# Design review: a minibinder against a VOC domain-containing protein

The target was a VOC domain-containing protein.

Target sequence: MALSNVVLNAQNPQIRTIDHITIEVSDLDKSKLFYEKAFAPLGYRLSFGKEGVFWAFDVGNGCLFEIQSTGETPPLAHLHVAFRVKSKAQVDAFYRAALEAGAADHGAPGPRPDYAENYYACFVLDPDGYNIEAMINEASASSS

Starting binder sequence: GNKDYLVRPQEKDGILYLYVRDEEDREHFRIIITGYSKEGPKYSVEFVEESDREIFELLRPQLEDQARIQASVYFKHANQ

Predicted complex (target, then binder):
């Protein structure tokens, strides 16, 4: 069992811009399984939750990505979240894991020069049609 | 000093635990979170050794912030 660890260092505290995100999903069990599989290559892990109510994933140093049941509310018509990852290999692995977990393809891994010179990304649709992106944008190497 | 500590959150029976270990996988203490209010998380700390209190005090602002995030997310569902 691979559990997520938050790393703390008294001399190097980390600051989160996004503290946590909560989204509503129509089928909590299906979405839990989807995100467990899709997030695994990124090192994002299930942290805690309550069966039938919600599940929270650690998506980096204690930032929480929470999914919860919509109840009577319809899911969002449109949602887009981009996760900045550490390598092109992670972008590729996320895409494969997400498709194997049942995502719809929304953009295969590849360069996106219209966004930025070194932008590399993929896009998938989760069980509710939410547009989930994994990307990296590396600084240009010096020409010589 | 300049050491990394690994914090692993875990929920069991309505209680949130933060287990705190060093890089050599030695547990030093655990934070036990039982509630959340406008005044912040309600918690206590169990130390493996009394000397581990120094590590907790060094990390207290970060530990309390992590406890706040998890408690606020978890306990908003307390009546579900």
């Amino acid at each position: 069992m691979a559990l997520s660890n938050v790393v703390l260092n008294a001399q190097n505290p980390q600051i989160r811009t996004i503290d946590h995100i909560t989204i509503e999903v129509s089928d909590l069990d299906k979405s839990k399984l989807f995100y467990e599989k899709a997030f695994a290559p990124l090192g994002y892990r299930l942290s805690f939750g309550k069966e039938g109510v919600f599940w929270a994933f650690d998506v980096g140093n204690g930032c929480l990505f929470e999914i919860q049941s919509t109840g009577e509310t319809p899911p969002l018509a449109h949602l887009h979240v981009a996760f900045r990852v550490k390598s092109k290999a992670q972008v590729d692995a996320f895409y494969r894991a997400a498709l194997e977990a049942g995502a719809a393809d929304h953009g295969a891994p590849g360069p996106r020069p219209d966004y930025a010179e070194n932008y590399y990304a993929c896009f998938v649709l989760d069980p509710d049609g939410y547009n989930i992106e994994a990307m990296i944008n590396e600084a240009s190497a010096s020409s010589s | 000093g300049n050491k990394d500590y690994l914090v692993r959150p875990q929920e069991k029976d309505g209680i949130l635990y933060l287990y705190v270990r060093d890089e050599e996988d030695r547990e030093h203490f655990r934070i036990i979170i039982t509630g959340y209010s406008k005044e912040g998380p309600k918690y206590s700390v169990e130390f493996v050794e009394e000397s581990d209190r120094e590590i907790f005090e060094l990390l207290r602002p970060q530990l309390e912030d992590q406890a706040r995030i998890q408690a606020s997310v978890y306990f908003k569902h307390a009546n579900q």

All structures and binding effects described here were predicted by computation, and none was measured experimentally.

## 1. L63V and V73H

With L63V and V73H, the binder was predicted to hold the target far less firmly. On the binder's helix, Leu63 had rested against target Leu8, and Val73 against target His20, Phe48, Leu64 and Glu66. The variant could not be placed reliably. A larger, polar histidine may have fitted Val73's site poorly, but neither replacement was tested alone. The starting binder remained the working design.

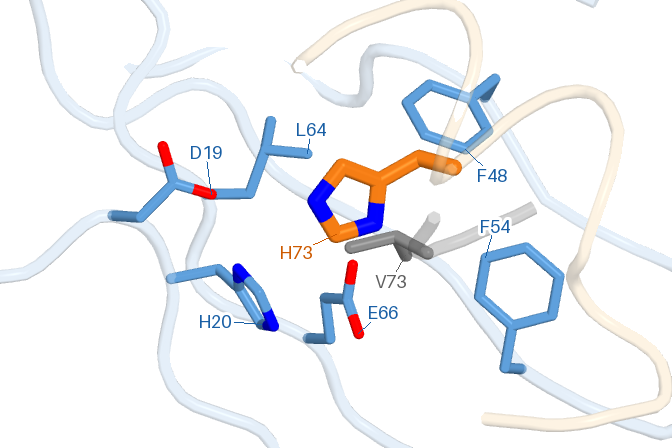
V73H, with the old side chain gray, the new one orange, and target residues including His20, Phe48, Leu64 and Glu66 blue. The close-ups each come from a single predicted structure, whose polar contacts are dashed; a bond that most other predictions lack is treated as absent in the text.

## 2. L6V, L58E, L63V and I69V

When introduced together, L6V, L58E, L63V and I69V had little effect on predicted binding and were not kept. Binder positions 6, 58 and 63 now only grazed the target, while Val69 retained target Leu64 but lost Arg16 and Asp19. That L63V was tolerated here made V73H the likelier cause of the previous decline.

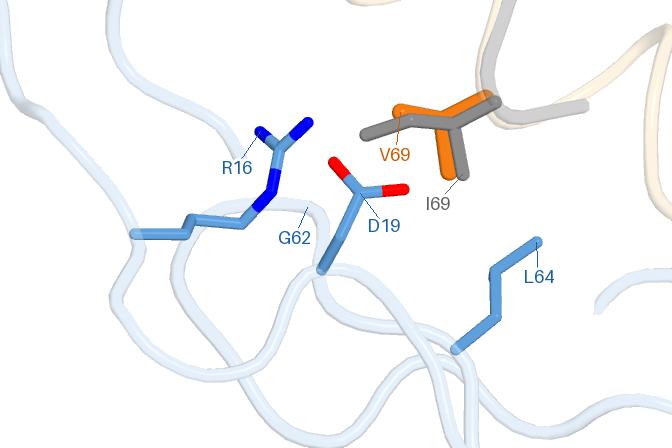
I69V beside target Arg16, Asp19, Gly62 and Leu64.

## 3. Y5N

Introducing Y5N gave a large decline in predicted binding. Tyr5, on the binder's first strand, had paired its backbone with that of target Leu8, and the variant found no dependable binding position. Asparagine favors strands less than tyrosine does, so it may have destabilized this pairing.

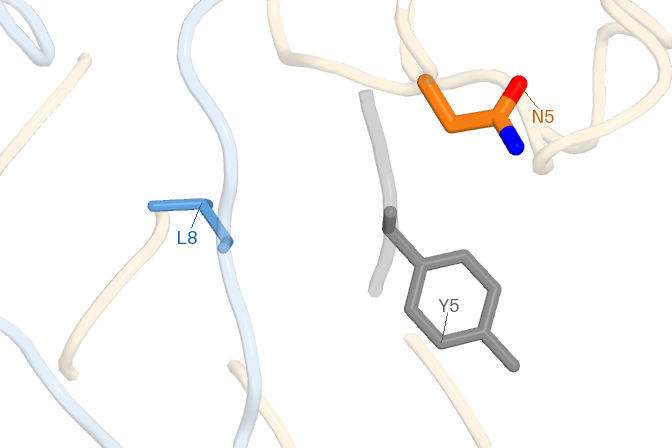
Y5N near target Leu8, with the variant laid onto the earlier design's pose.

## 4. L16A and Q80R

With L16A and Q80R, the modelled hold on the target was much weaker. Binder Leu16, on the second strand, had only brushed target Phe48, while the terminal Gln80 had made a backbone hydrogen bond to target Lys50. The variant's placement was uncertain, and these modest contacts did not explain so large a loss.

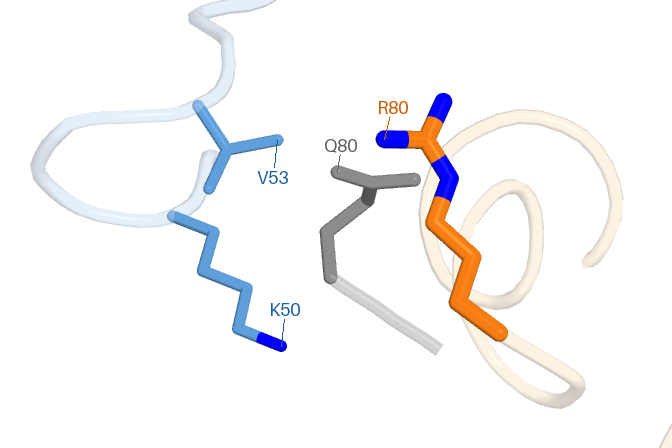
Q80R near target Lys50 and Val53, superimposed on the earlier design's pose.

## 5. Q70Y

On its own, Q70Y improved predicted binding. Gln70 on the binder's helix had contacted target Phe48, and tyrosine reached target Leu64 as well. Its aromatic ring probably covered this hydrophobic patch better than a polar amide could. Binder Gln66 also gained a hydrogen bond to target Arg16 and contact with Gly62. Q70Y entered the working design.

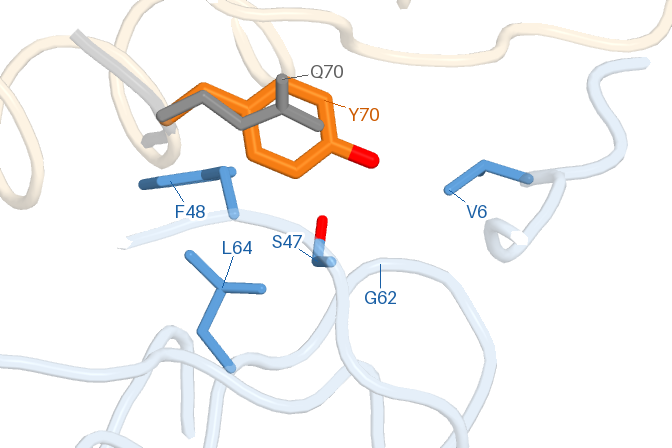
Q70Y among target Val6, Phe48, Gly62 and Leu64.

## 6. L59Y

Introducing L59Y brought a steep fall in predicted binding. Both side chains at this helix position lay against target Leu8, Asn9 and Ala10. Nearby, however, binder Asn2 switched its hydrogen bond from target Asn9 to Gln11, binder Lys3 lost its backbone bond to Asn9, and binder Tyr5 gained packing against target Leu8 while binder Gln62 lost it. The bulkier ring may have disturbed this whole neighborhood.

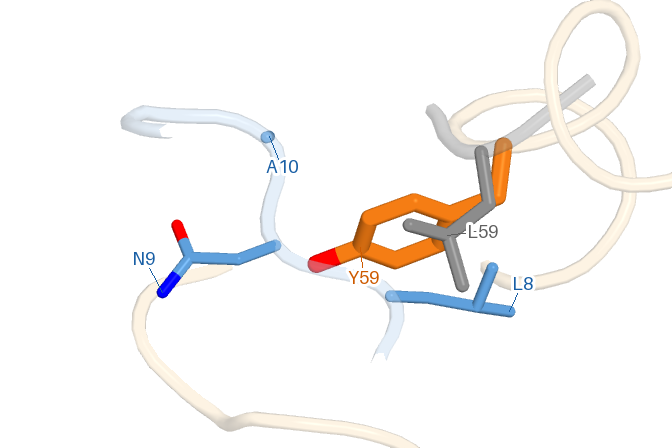
L59Y beside target Leu8, Asn9 and Ala10.

## 7. G1S and K76R

With G1S and K76R, the binder was expected to hold the target about as firmly as before. Binder Ser1 made only glancing contact. On the helix, Arg76 reproduced lysine's hydrogen bond to target Thr22 and salt bridge to Glu66, suggesting that either long, positive side chain could serve. Neither replacement was kept.

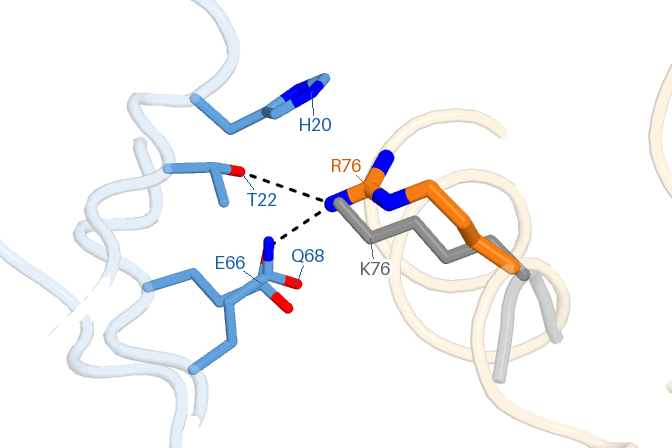
K76R near target His20, Thr22, Glu66 and Gln68.

## 8. R21L, Q62S, D65E and R68K

When combined, R21L, Q62S, D65E and R68K greatly impaired predicted binding. Binder position 21 had no lasting contact before or after. The short Ser62 lost glutamine's hydrogen bond to the backbone of target Asn9 and its contact with Pro13. Binder Glu65 and Lys68 preserved the original charges but lost the salt bridges to target Arg16 and Asp19, respectively. Side-chain geometry therefore seemed to matter alongside charge, although no replacement was isolated.

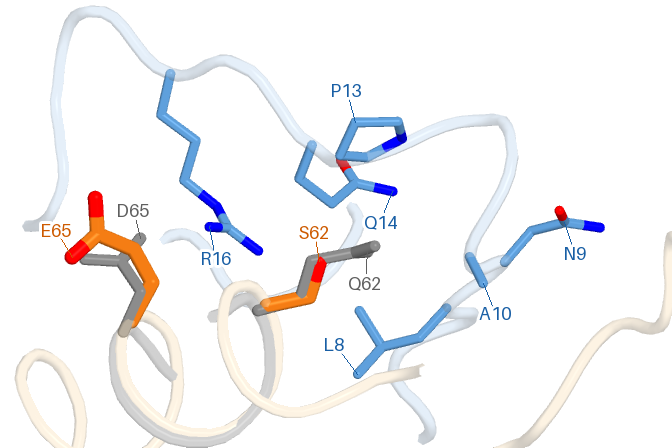
Q62S and D65E near target Leu8, Asn9, Pro13 and Arg16.

## 9. R8I and H77F

Introducing R8I and H77F produced a decline in computed binding. On the binder's strand, Ile8 lost arginine's contact with target Leu3. On its helix, Phe77 still met target Phe54 and Gln68 but could not supply histidine's hydrogen bond to Glu66. Binder Lys76 also lost its bonds to target Thr22 and Glu66, so leaving that acidic side chain without these partners plausibly contributed.

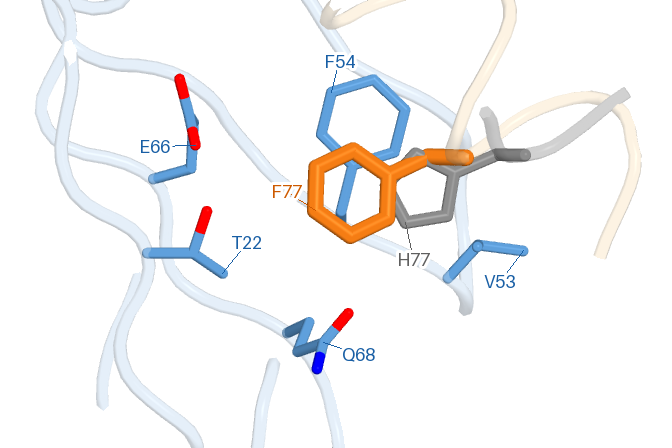
H77F among target Thr22, Phe54, Glu66 and Gln68.

## 10. K3L, L6Q, V7Y and K76H

With K3L, L6Q, V7Y and K76H, the binder's predicted grip was far weaker. Binder Gln6 added a hydrogen bond to target Asn5, and Tyr7 stayed paired with target Val6. However, binder positions 2 and 3 lost their hydrogen bonds to target Asn9, and His76 engaged neither target Thr22 nor Glu66. Histidine, shorter and mostly neutral, was probably a poor substitute for lysine, though its share of the decline was unresolved.

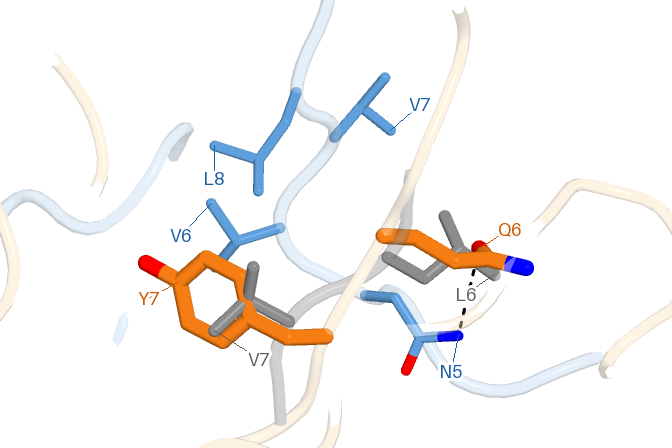
V7Y and L6Q alongside target Asn5, Val6, Val7 and Leu8.

## 11. Y74W

When introduced into the working design, Y74W left predicted binding essentially unchanged and was not kept. Either ring on the binder's helix lay against target Phe48 and Phe54, so tyrosine apparently offered enough surface already. Binder Val73 gained contact with target Phe54, while binder Lys3 lost its backbone bond to target Asn9.

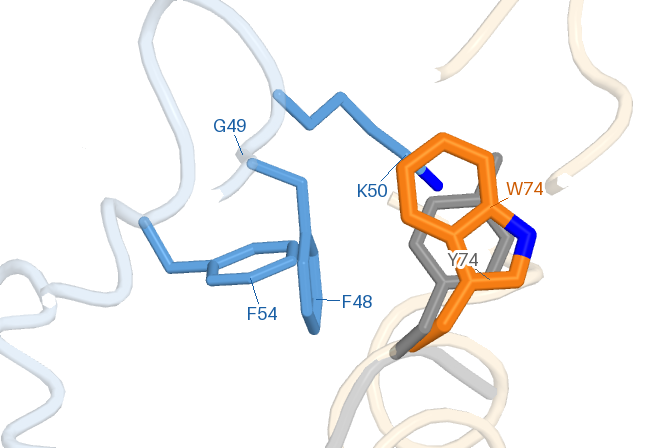
Y74W beside target Phe48, Gly49, Lys50 and Phe54.

## 12. Y5L and D65G

Introducing Y5L and D65G led to a large drop in modelled binding. Binder Leu5 preserved the backbone pairing with target Leu8, but Gly65 gave up the salt bridge to target Arg16, and binder Asn2 and Lys3 lost their bonds to target Asn9. Glycine may also have loosened the helix, or the strand may have needed its tyrosine. This step could not separate those possibilities.

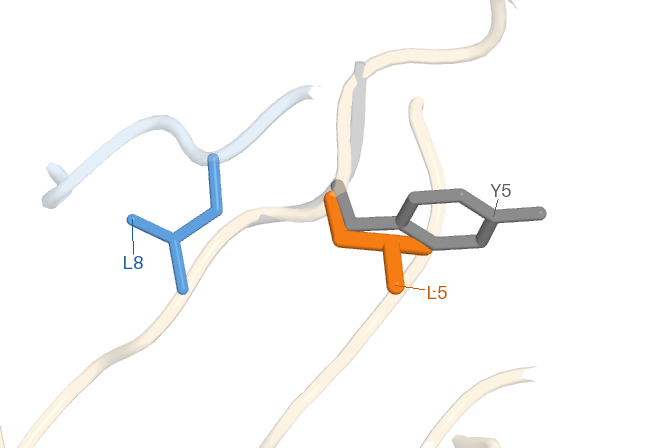
Y5L next to target Leu8.

## 13. R8Q and I69L

With R8Q and I69L, the binder was predicted to hold the target more firmly. Binder Gln8 contacted target Leu3, as arginine had. Binder Leu69 kept target Asp19 and Leu64 and exchanged Arg16 for His20, while binder Val73 shifted from target His20 to Phe54. Leucine's different branching may have seated the helix better, even though binder Lys76 lost its bond to target Thr22. The gain belonged to the pair, and both were carried forward.

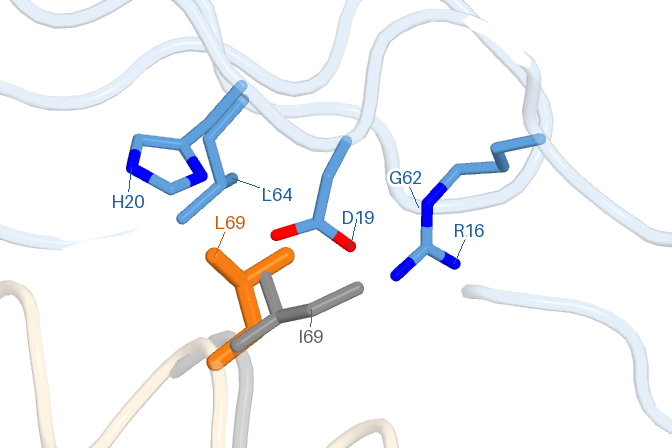
I69L among target Arg16, Asp19, His20 and Leu64.

## 14. V7I, E11Q, L16I and A78I

When made together, V7I, E11Q, L16I and A78I impaired predicted binding. Binder Ile7 added packing against target Val6, and Ile16 maintained contact with target Phe48. Binder Gln11 engaged target Phe48 and the Gly49 backbone, and Ile78 reached target Lys50. Although binder Val73 lost target Phe54, the contacts were mostly gains and did not account for the decline.

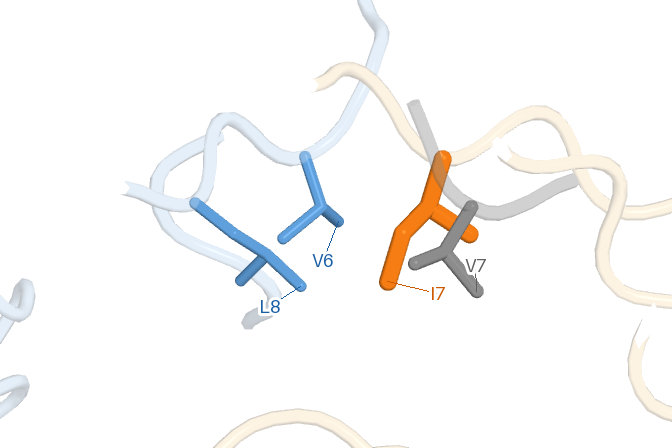
V7I beside target Val6 and Leu8.

## 15. V7L, P9V, E49K and S72E

Introducing V7L, P9V, E49K and S72E yielded an improvement in predicted binding. Binder Leu7 kept the backbone pairing with target Val6 and packed against both Val6 and Leu8. Binder Val9 settled against target Phe48, which proline had only skimmed. Binder Lys49 made no stable contact, and Glu72 just reached target His20.

Valine suits a strand better than proline, so improved strand geometry and hydrophobic packing were plausible explanations, but no single replacement could be credited. All four entered the working design.

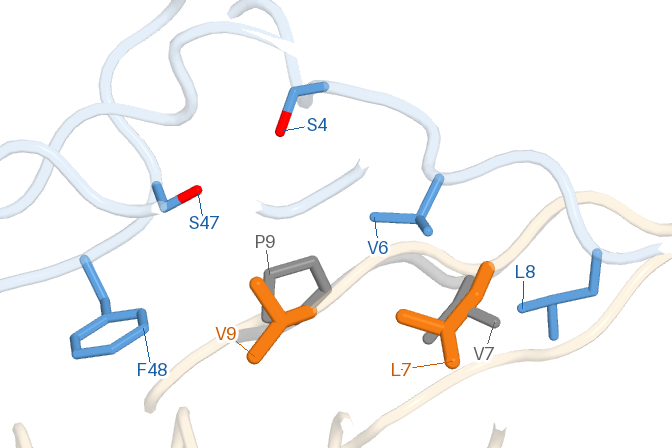
V7L and P9V near target Val6, Leu8 and Phe48.

## 16. N2D

With N2D, the binder held the target about as firmly in the prediction. Asn2, in the binder's opening loop, had hydrogen-bonded to target Asn9 and Asn12, whereas aspartate simply rested against target Gln11. Those bonds apparently added little net benefit. The replacement was not kept.

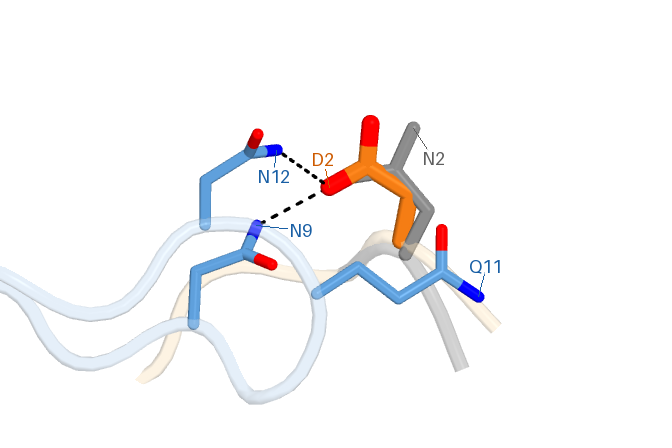
N2D near target Asn9, Gln11 and Asn12.

## The resulting design and the target's preferences

The best design came from step 15 and carried V7L, R8Q, P9V, E49K, I69L, Q70Y and S72E. Its predicted binding was far better than that of the starting binder, and its interface was modelled with confidence.

Final binder sequence: GNKDYLLQVQEKDGILYLYVRDEEDREHFRIIITGYSKEGPKYSVEFVKESDREIFELLRPQLEDQARLYAEVYFKHANQ

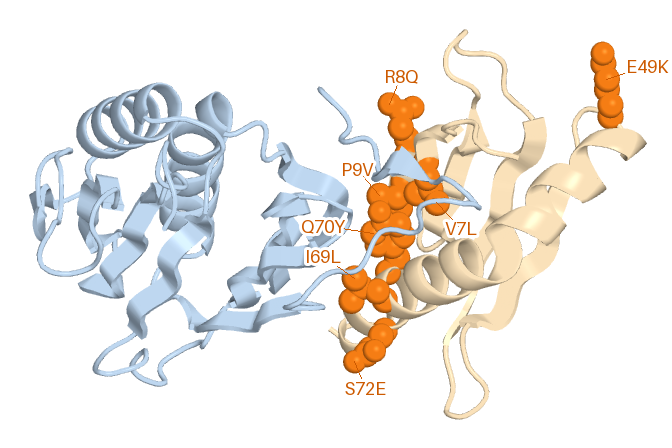
The final complex, with the target pale blue, the binder pale orange and side chains that differ from the start as orange spheres.

The predictions favored a binder strand paired through positions 5 and 7 with target Leu8 and Val6, carrying tyrosine at 5 and, in the best combination, leucine at 7 and valine at 9. They also favored a helix covering target Phe48, Phe54 and Leu64, with leucine at 69, a compact valine at 73 and aromatic rings at 70 and 74. Only Q70Y was shown to help on its own.

Around that core, the favored designs kept specific polar partners: binder Gln62 for the backbone of target Asn9, binder Arg68 for target Asp19, and binder His77 with lysine or arginine at 76 for target Glu66.

The predictions argued directly against asparagine at binder position 5 and tyrosine in place of Leu59. Combined replacements also cautioned against histidine at 73 or 76, glycine at 65 and phenylalanine at 77, and against assuming that a side chain of the same charge would preserve a salt bridge.